# Reshaping a nanobody's grip on 5-hydroxyisourate hydrolase

The target is bacterial 5-hydroxyisourate hydrolase.

Target sequence: MSKISTHALDLTRGRPAAGLGVRLLHQGKLLTEITTNADGRSEAPLALDPATGDYQIEFSVGPYYRQLGIDSPFLETVPIAFRVTAGESYHIPLSFTPWAYSTYRGS

Starting nanobody, numbered sequentially along the chain: QVQLVESGGGLVQAGGSLRLSCAASGSIDGYAVYGWYRQAPGKQRELVAAIIGGGIKLYADSVKGRFTLSRDNAKNTVYLQMNSLKPEDTAVYYCNVLDEGGYWGQGTQVTVSS

Folding the sequences together gives this model.
């Protein structure tokens, strides 16, 4: 079974980002909406056996920091657009602060 | 579990340099996210610099151009080269591996005299 997954790391606090809102879209339509767990992951994959096509993961970084009492005036929603080939798995982690983020295709 | 040992702190005059080391024991993925953090007396711990998966480096604005991260995967060690040190850089510096709940070292004191 192929999958789409993520792992969110809060660089400001030096820990996994627990309680981060994450949305997965396919061709602009919402497929999955979750809140990350204590390890900064989704409890289940964001998608199983995804069809070939264009996807976007949206990370609600602004609300995440504000609920923790941390000022986040720049990054609000971080979108990561990527292409999927059916039969392949995609792990799309996010490392972030209120001012910067980084991602890459993981294994 | 992973253990982290920071070293390289000390007393230095303003404008001087120090190199901090963070040696990790245990099995660490070559793509692990390492962060250097610091805490001055009476202040909250703050991010100084991080090395992220794929080797991307992030620096706090207050240290850009003065501090440089590097990684030696063979020694399982991350370094923070601190140049042009200022009194406001005085703090306990901590190394952290953010995977799976974060692992912290004990910290190393850096004191910059004016």
């Amino acid at each position: 079974m192929s999958k789409i997954s993520t792992h969110a790391l809060d660089l400001t606090r030096g820990r996994p980002a627990a309680g981060l809102g994450v949305r997965l879209l396919h061709q602009g339509k919402l497929l999955t909406e979750i809140t990350t767990n204590a390890d900064g992951r989704s409890e289940a994959p964001l998608a199983l056996d995804p069809a070939t096509g264009d996807y976007q993961i949206e990370f609600s970084v602004g609300p995440y920091y504000r609920q923790l009492g941390i000022d986040s005036p720049f990054l609000e929603t971080v979108p990561i657009a990527f292409r999927v080939t059916a039969g392949e798995s995609y792990h799309i982690p996010l490392s972030f602060t209120p001012w910067a983020y980084s991602t890459y295709r993981g294994s | 579990q992973v253990q982290l040992v920071e070293s390289g702190g000390g007393l230095v005059q303003a404008g001087g340099s120090l190199r901090l080391s963070c040696a990790a024991s245990g099995s660490i993925d070559g793509y692990a996210v390492y962060g250097w953090y610091r805490q001055a007396p009476g202040k909250q711990r703050e991010l100084v610099a991080a090395i992220i998966g794929g080797g991307i480096k992030l620096y706090a604005d207050s240290v850009k151009g003065r501090f440089t991260l590097s990684r030696d995967n063979a020694k399982n060690t991350v370094y923070l080269q601190m140049n042009s040190l200022k009194p406001e850089d005085t703090a306990v510096y901590y190394c952290n591996v953010l995977d799976e709940g974060g692992y912290w070292g004990q910290g190393t004191q850096v004191t910059v005299s004016s």

Every structure and every effect described here comes from computation on the modelled interface, and none has been tested by experiment.

## G53W, L58T, L98H, G101L

What happens when four loop residues of the binder change at once? In CDR3, L98 packs on the target's L9, L11 and G14, while G101 lightly meets P16. In CDR2, G53 grazes Y104 and L58 lies loosely near L11, T97 and A100.

Result: The set is computed to be strongly unfavorable, and the starting design remains the reference. The model finds no dependable placement, so there are no new contacts to read. Histidine is more polar than leucine, which may suit the greasy L9 and L11 poorly, but the four replacements are not separated.

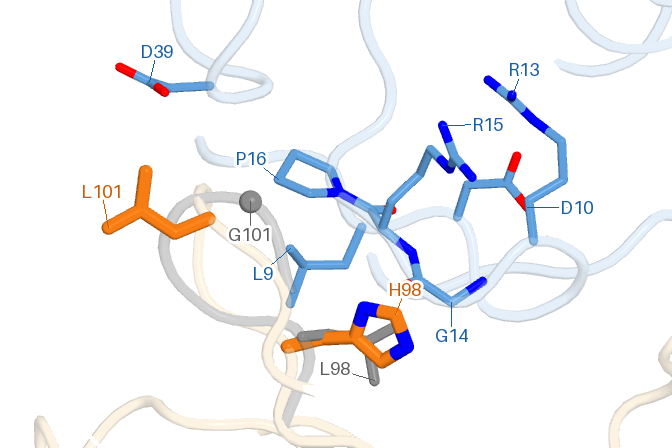
Close-up of L98H and G101L, laid onto the earlier design's pose, near the target's L9, G14, R15 and P16; old side chains are gray, new ones orange and target residues blue. Dashes in these pictures mark polar contacts in a single prediction; the description keeps to bonds found in a majority of the models.

## I52Q, G53Y, N96D, G102Y

Can more polar or aromatic side chains serve better? I52 in CDR2 packs on the target's L11, S95 and S102, and N96 in CDR3 packs on G14. G53 touches Y104 only lightly, as G102 does G14 and P16.

Result: This round is computed to be unfavorable, and the reference stands. Again the binder's placement is uncertain. One plausible factor is I52Q, which sets a polar amide where a greasy side chain met L11; the other replacements could matter as much.

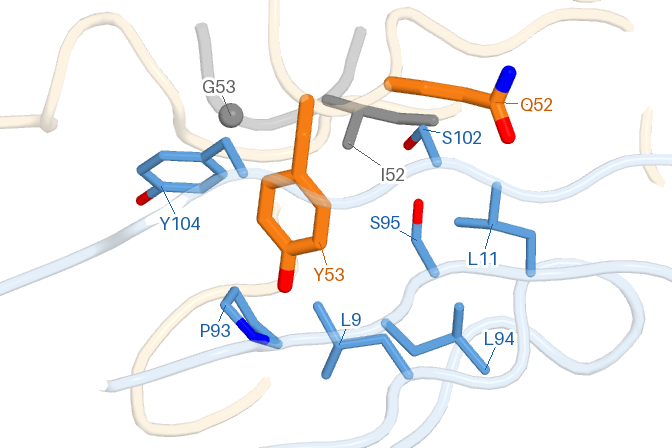
Close-up of I52Q and G53Y near the target's L11, S95, S102 and Y104.

## L58G, D99P

Does the binder need side chain bulk at 58 and a flexible backbone at 99? L58 in CDR2 makes loose contact with the target's L11, T97 and A100, and D99 in CDR3 sits lightly against L9.

Result: The pair is computed to be strongly unfavorable, so neither replacement is kept. No reliable pose emerges. Proline stiffens a backbone and may prevent the CDR3 loop from taking its shape, although the loss of the leucine side chain could also contribute.

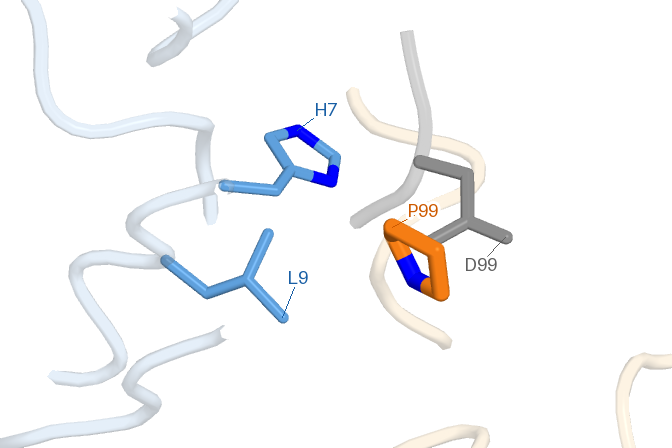
Close-up of D99P near the target's H7 and L9.

## I52L, G53I, L58I, E100D

What if the changes are gentler? I52 packs on the target's L11, S95 and S102; G53 and L58 have only light contacts, with Y104 and with L11, T97 and A100 respectively. In CDR3, E100 lies near P16 and R41 without a firm interaction.

Result: The set is computed to be neutral, and the reference is unchanged. L52 keeps L11 and S102 but loses S95, I53 now packs on Y104, and I58 behaves much like L58. D100 forms a salt bridge with R41, as opposite charges can. Why these gains bring no overall benefit is not clear from the contacts.

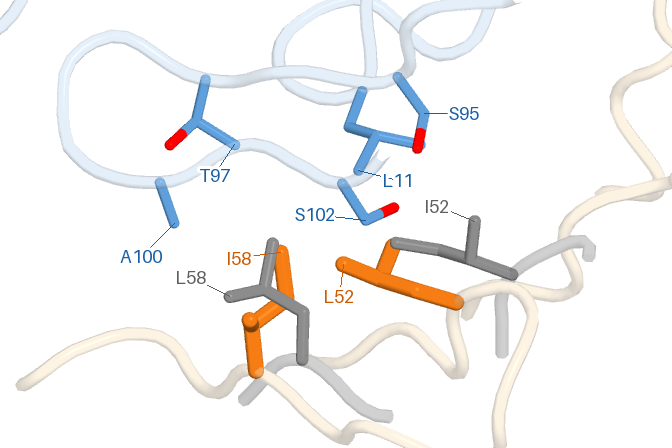
Close-up of I52L and L58I near the target's L11, S95, T97, A100 and S102.

## G53N, G102H

Could side chains in place of two glycines add useful contacts? The binder's G53 only brushes the target's Y104, and G102 lies lightly against G14 and P16.

Result: The pair is computed to be neutral, and it is not carried forward. N53 hydrogen-bonds to S102 and to the backbone of T103 while packing on Y104; H102 packs on R15 and P16. The contacts alone do not explain why so many additions leave the prediction level.

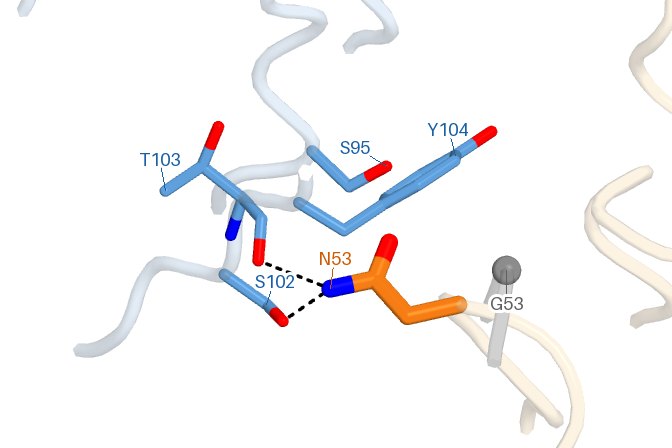
Close-up of G53N near the target's S95, S102, T103 and Y104.

## Y31L, E100D

Does a smaller, greasier residue in CDR1 combine well with a shorter acid in CDR3? Y31 makes slight contact with the target's Y104, and E100 sits loosely by P16 and R41.

Result: The pair is computed to be favorable, and both replacements enter the reference. L31 packs on Y104. D100 forms a salt bridge with R41, though it also lies close to the like-charged D39. Since E100D was part of an earlier neutral set, Y31L may matter here, but no round isolates it.

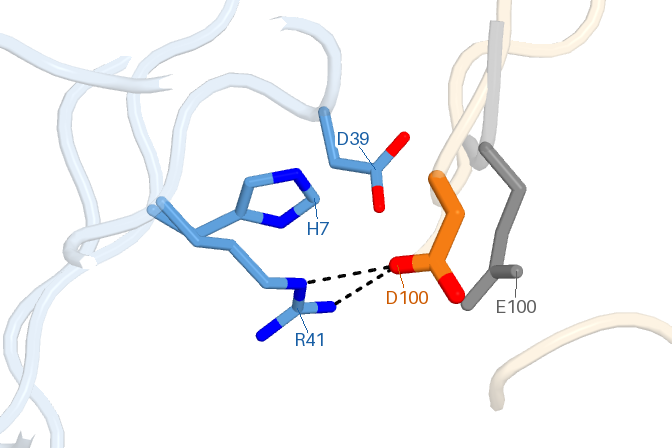
Close-up of E100D near the target's H7, D39 and R41.

## V33L, I56L

Is there room for a slightly longer side chain at 33? V33 in CDR1 packs on the target's L9, and I56 in CDR2 lightly touches S102.

Result: The pair is computed to be strongly unfavorable, and the reference keeps V33 and I56. L33 has a looser hold on L9, while L56 is little changed. Elsewhere, L31 loses its packing on Y104 and N96 loses both its packing on G14 and its hydrogen bond to that residue's backbone. New contacts from G53 to S102 and from L98 to L11 do not make up for this. The extra length of L33 may disturb its surroundings.

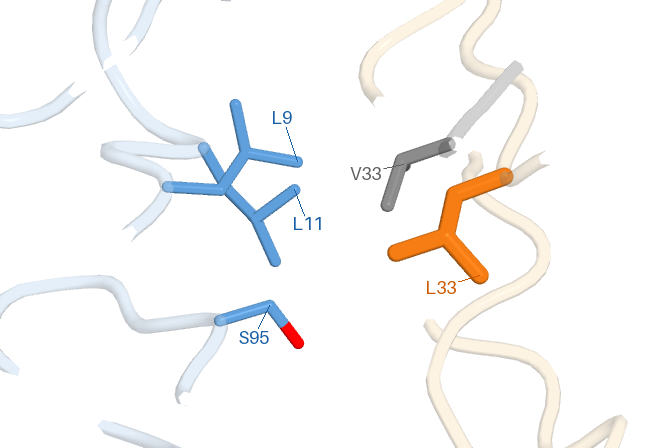
Close-up of V33L near the target's L9, L11 and S95.

## I52H, L98D

Can two greasy anchors become polar or charged? I52 packs on the target's L11, S95 and S102, and L98 packs on L9, G14 and R15.

Result: This is computed to be strongly unfavorable, and both original residues stay. The modelled placement is no longer trustworthy. A charged aspartate is probably a poor partner for L9, though I52H may share the blame.

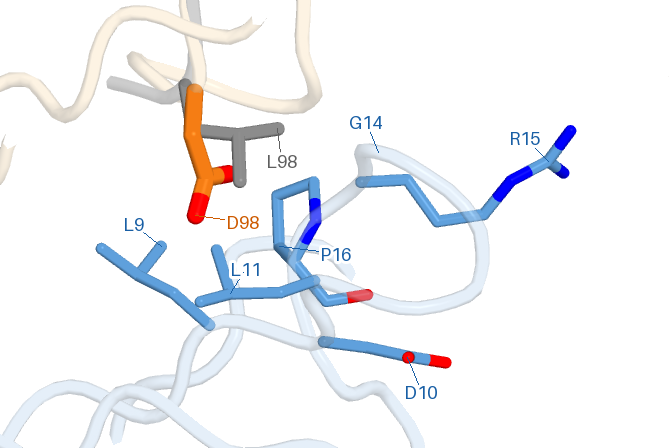
Close-up of L98D, laid onto the earlier design's pose, near the target's L9, L11, G14 and R15.

## G53V, I56E, G101L, G102L

What do larger side chains do along CDR2 and CDR3? G53 has light contact with the target's S102 and Y104, I56 with S102, G101 with P16, and G102 with G14, R15 and P16.

Result: The set is computed to be strongly unfavorable, leaving the reference as it was. The pose cannot be relied on. Leucines in place of neighboring glycines may crowd CDR3, but I56E also adds a charge and the round cannot tell them apart.

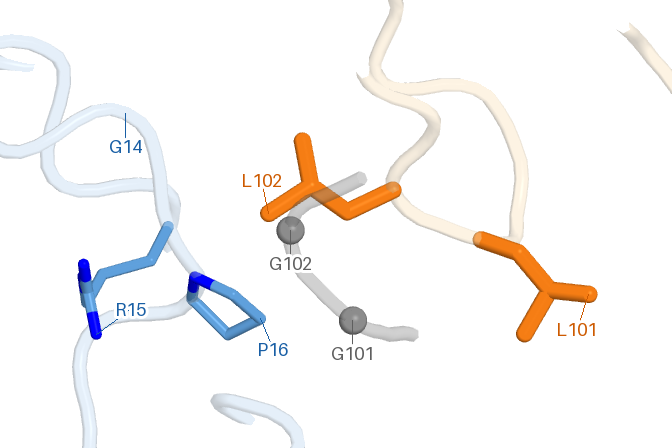
Close-up of G101L and G102L near the target's G14, R15 and P16.

## L31W, V33L, G53F, L58S

Does aromatic bulk help near the target's Y104? L31 packs on that residue and G53 lightly touches it, along with S102. V33 packs on L9, while L58 sits loosely by L11 and T97.

Result: The combination is computed to be strongly unfavorable, and nothing is adopted. No settled pose is available. V33L was also present in an earlier failing pair, so its added size is again a suspect, not a proven cause.

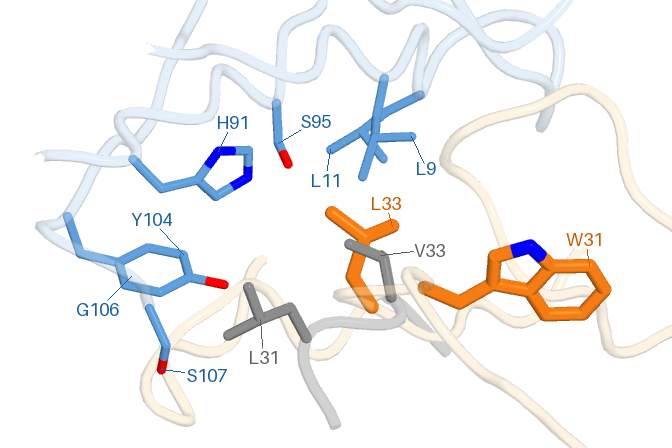
Close-up of L31W and V33L, laid onto the earlier design's pose, near the target's L9, L11, S95 and Y104.

## A32E, G102D

Can acids find partners here? A32 in CDR1 has no steady contact with the target, and G102 in CDR3 lies lightly against G14, R15 and P16.

Result: The pair is computed to be favorable, and both replacements join the reference. E32 hydrogen-bonds to H7 and packs on H7 and L9; D102 packs on R15. L31 gives up its packing on Y104. The polar acid at 32 likely suits H7, though the two effects are not separated.

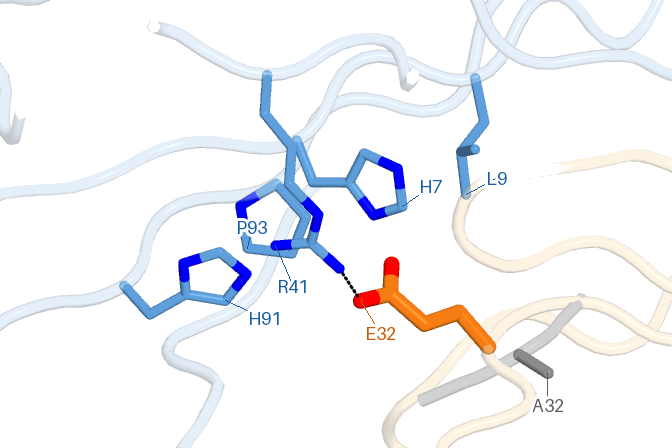
Close-up of A32E near the target's H7, L9, R41, H91 and P93.

## I52L, L58I

Does the exact shape of these two greasy CDR2 residues matter? I52 packs on the target's L11 and S95, and L58 makes loose contact with L11, T97 and A100.

Result: The exchange is computed to be neutral, so the reference retains I52 and L58. L52 still packs on L11 but not on S95, and I58 keeps only light contact with L11. Leucine and isoleucine are similar in size and greasiness, which probably explains the small effect.

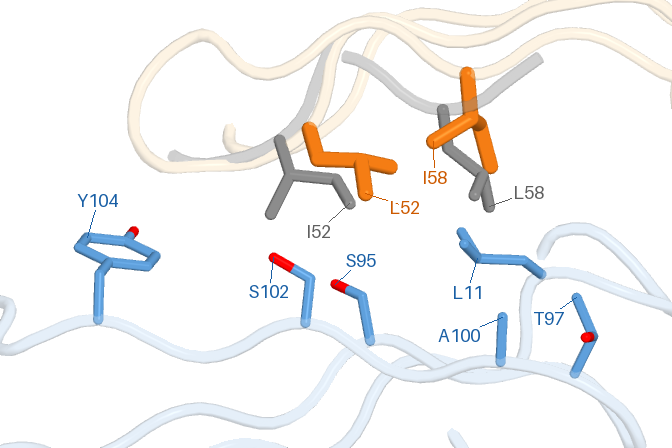
Close-up of I52L and L58I near the target's L11, S95, T97, A100 and S102.

## E32S, D99E

How much does the acid at 32 contribute? E32 hydrogen-bonds to the target's H7 and packs on H7 and L9. The backbone of D99 also hydrogen-bonds to H7.

Result: The pair is computed to be unfavorable, and the reference holds. S32 has no steady contact with the target, while E99 preserves the backbone hydrogen bond. Serine is probably too short to replace glutamate's contacts, which makes E32S the likelier cause.

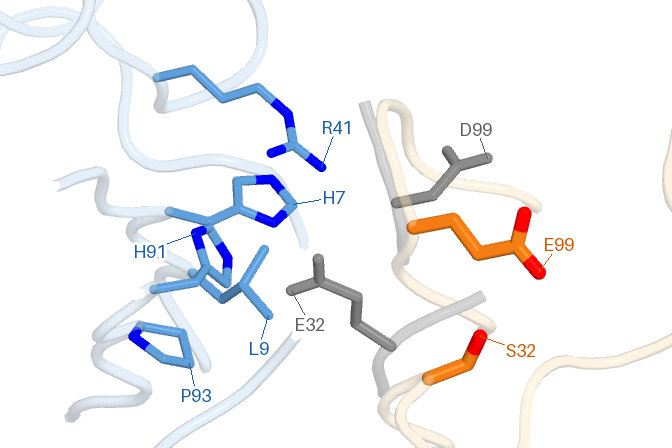
Close-up of E32S and D99E near the target's H7, L9, R41, H91 and P93.

## E32D, G54K, D100H, D102P

Can the acidic positions be varied? E32 bonds to the target's H7 and packs on H7 and L9. D100 packs on D39 and forms a salt bridge with R41, D102 packs on R15, and G54 in CDR2 only grazes Y104.

Result: The set is computed to be unfavorable, and none of it is kept. D32 turns to Y104, with a hydrogen bond and packing, and P102 still packs on R15. K54 and H100 have no steady contact. L47 and L98 gain packing on L11, but N96 loses G14 and L98 loses R15. Losing the negative charge opposite R41 is a likely cost, though not the only candidate.

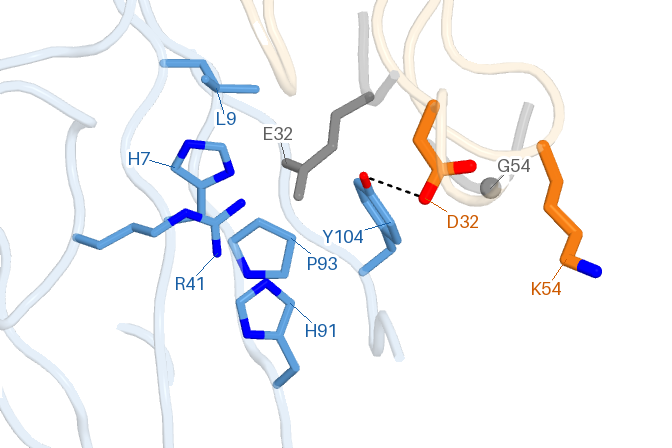
Close-up of E32D and G54K near the target's H7, L9, R41, H91, P93 and Y104.

## G53V, G54N, I56M, L58I

Can CDR2 fill out against the target's S102 and Y104? G53 and G54 both lie lightly against Y104, I56 against S102 and T103, and L58 against L11, T97 and A100.

Result: The set is computed to be strongly favorable, and all four replacements enter the reference. V53 packs on Y104, N54 packs there too and hydrogen-bonds to S102, and M56 packs on S102. I58 keeps light contact with L11; L47 gains packing on L11 as Y37 loses it. Larger side chains probably fill space the glycines left open, but the credit belongs to the set.

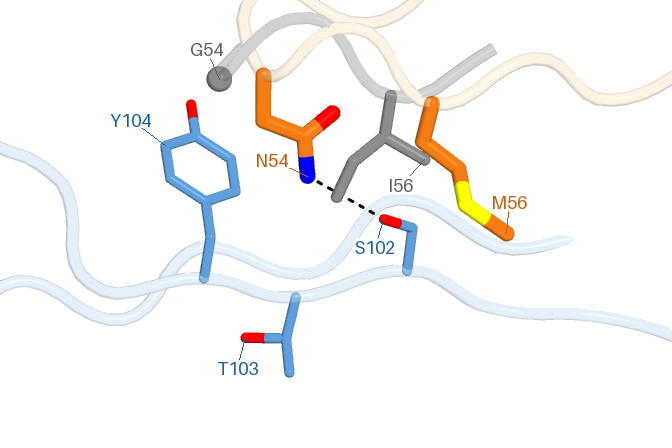
Close-up of G54N and I56M near the target's S102, T103 and Y104.

## N54S, D99P

Are the asparagine at 54 and the aspartate at 99 replaceable? N54 hydrogen-bonds to the target's S102 and packs on Y104, while the backbone of D99 hydrogen-bonds to H7.

Result: The pair is computed to be strongly unfavorable, and the reference stays put. S54 keeps Y104 but loses the bond to S102. P99 packs on H7 without the backbone bond. E32 also loses its packing on H7 and its salt bridge with R41, despite new packing by Y37, I52 and I58. Proline's rigidity is a plausible culprit, as in the earlier round with D99P.

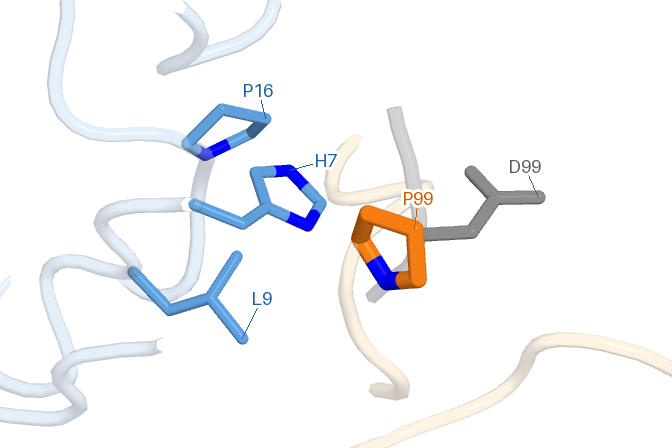
Close-up of D99P near the target's H7, L9 and P16.

## The overall best design

The best design is the reference set by G53V, G54N, I56M and L58I, which also carries Y31L, E100D, A32E and G102D. Against the starting nanobody, it is computed to be strongly favorable.

Final binder sequence: QVQLVESGGGLVQAGGSLRLSCAASGSIDGLEVYGWYRQAPGKQRELVAAIIVNGMKIYADSVKGRFTLSRDNAKNTVYLQMNSLKPEDTAVYYCNVLDDGDYWGQGTQVTVSS

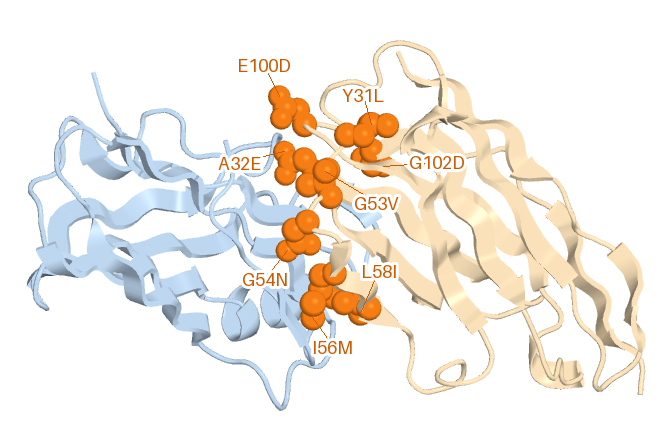
The whole final complex, with the target pale blue, the binder pale orange and the side chains that differ from the start shown as orange spheres.

## What this target wants from a binder

The predictions favor a greasy center: L98 against the target's L9 and G14, V33 nearby, and isoleucine or leucine at 52 and 58. Polar replacements at 52 and 98 appear only in unfavorable sets, as does V33L. Framework residues Y37, L47 and W104 add contacts but are never varied.

Around that center, acids look useful. E32 meets H7 and R41, D100 pairs with R41, and D102 packs on R15. In CDR2, V53, N54 and M56 together cover S102 and Y104, with N54 supplying a hydrogen bond. G53V also appears in a failing set, so its value may depend on its companions.

The predictions advise against proline at 99, and give reason for caution with leucine at 101, since each appears only in strongly unfavorable sets. Most replacements were tried together, so these are leads to test one at a time.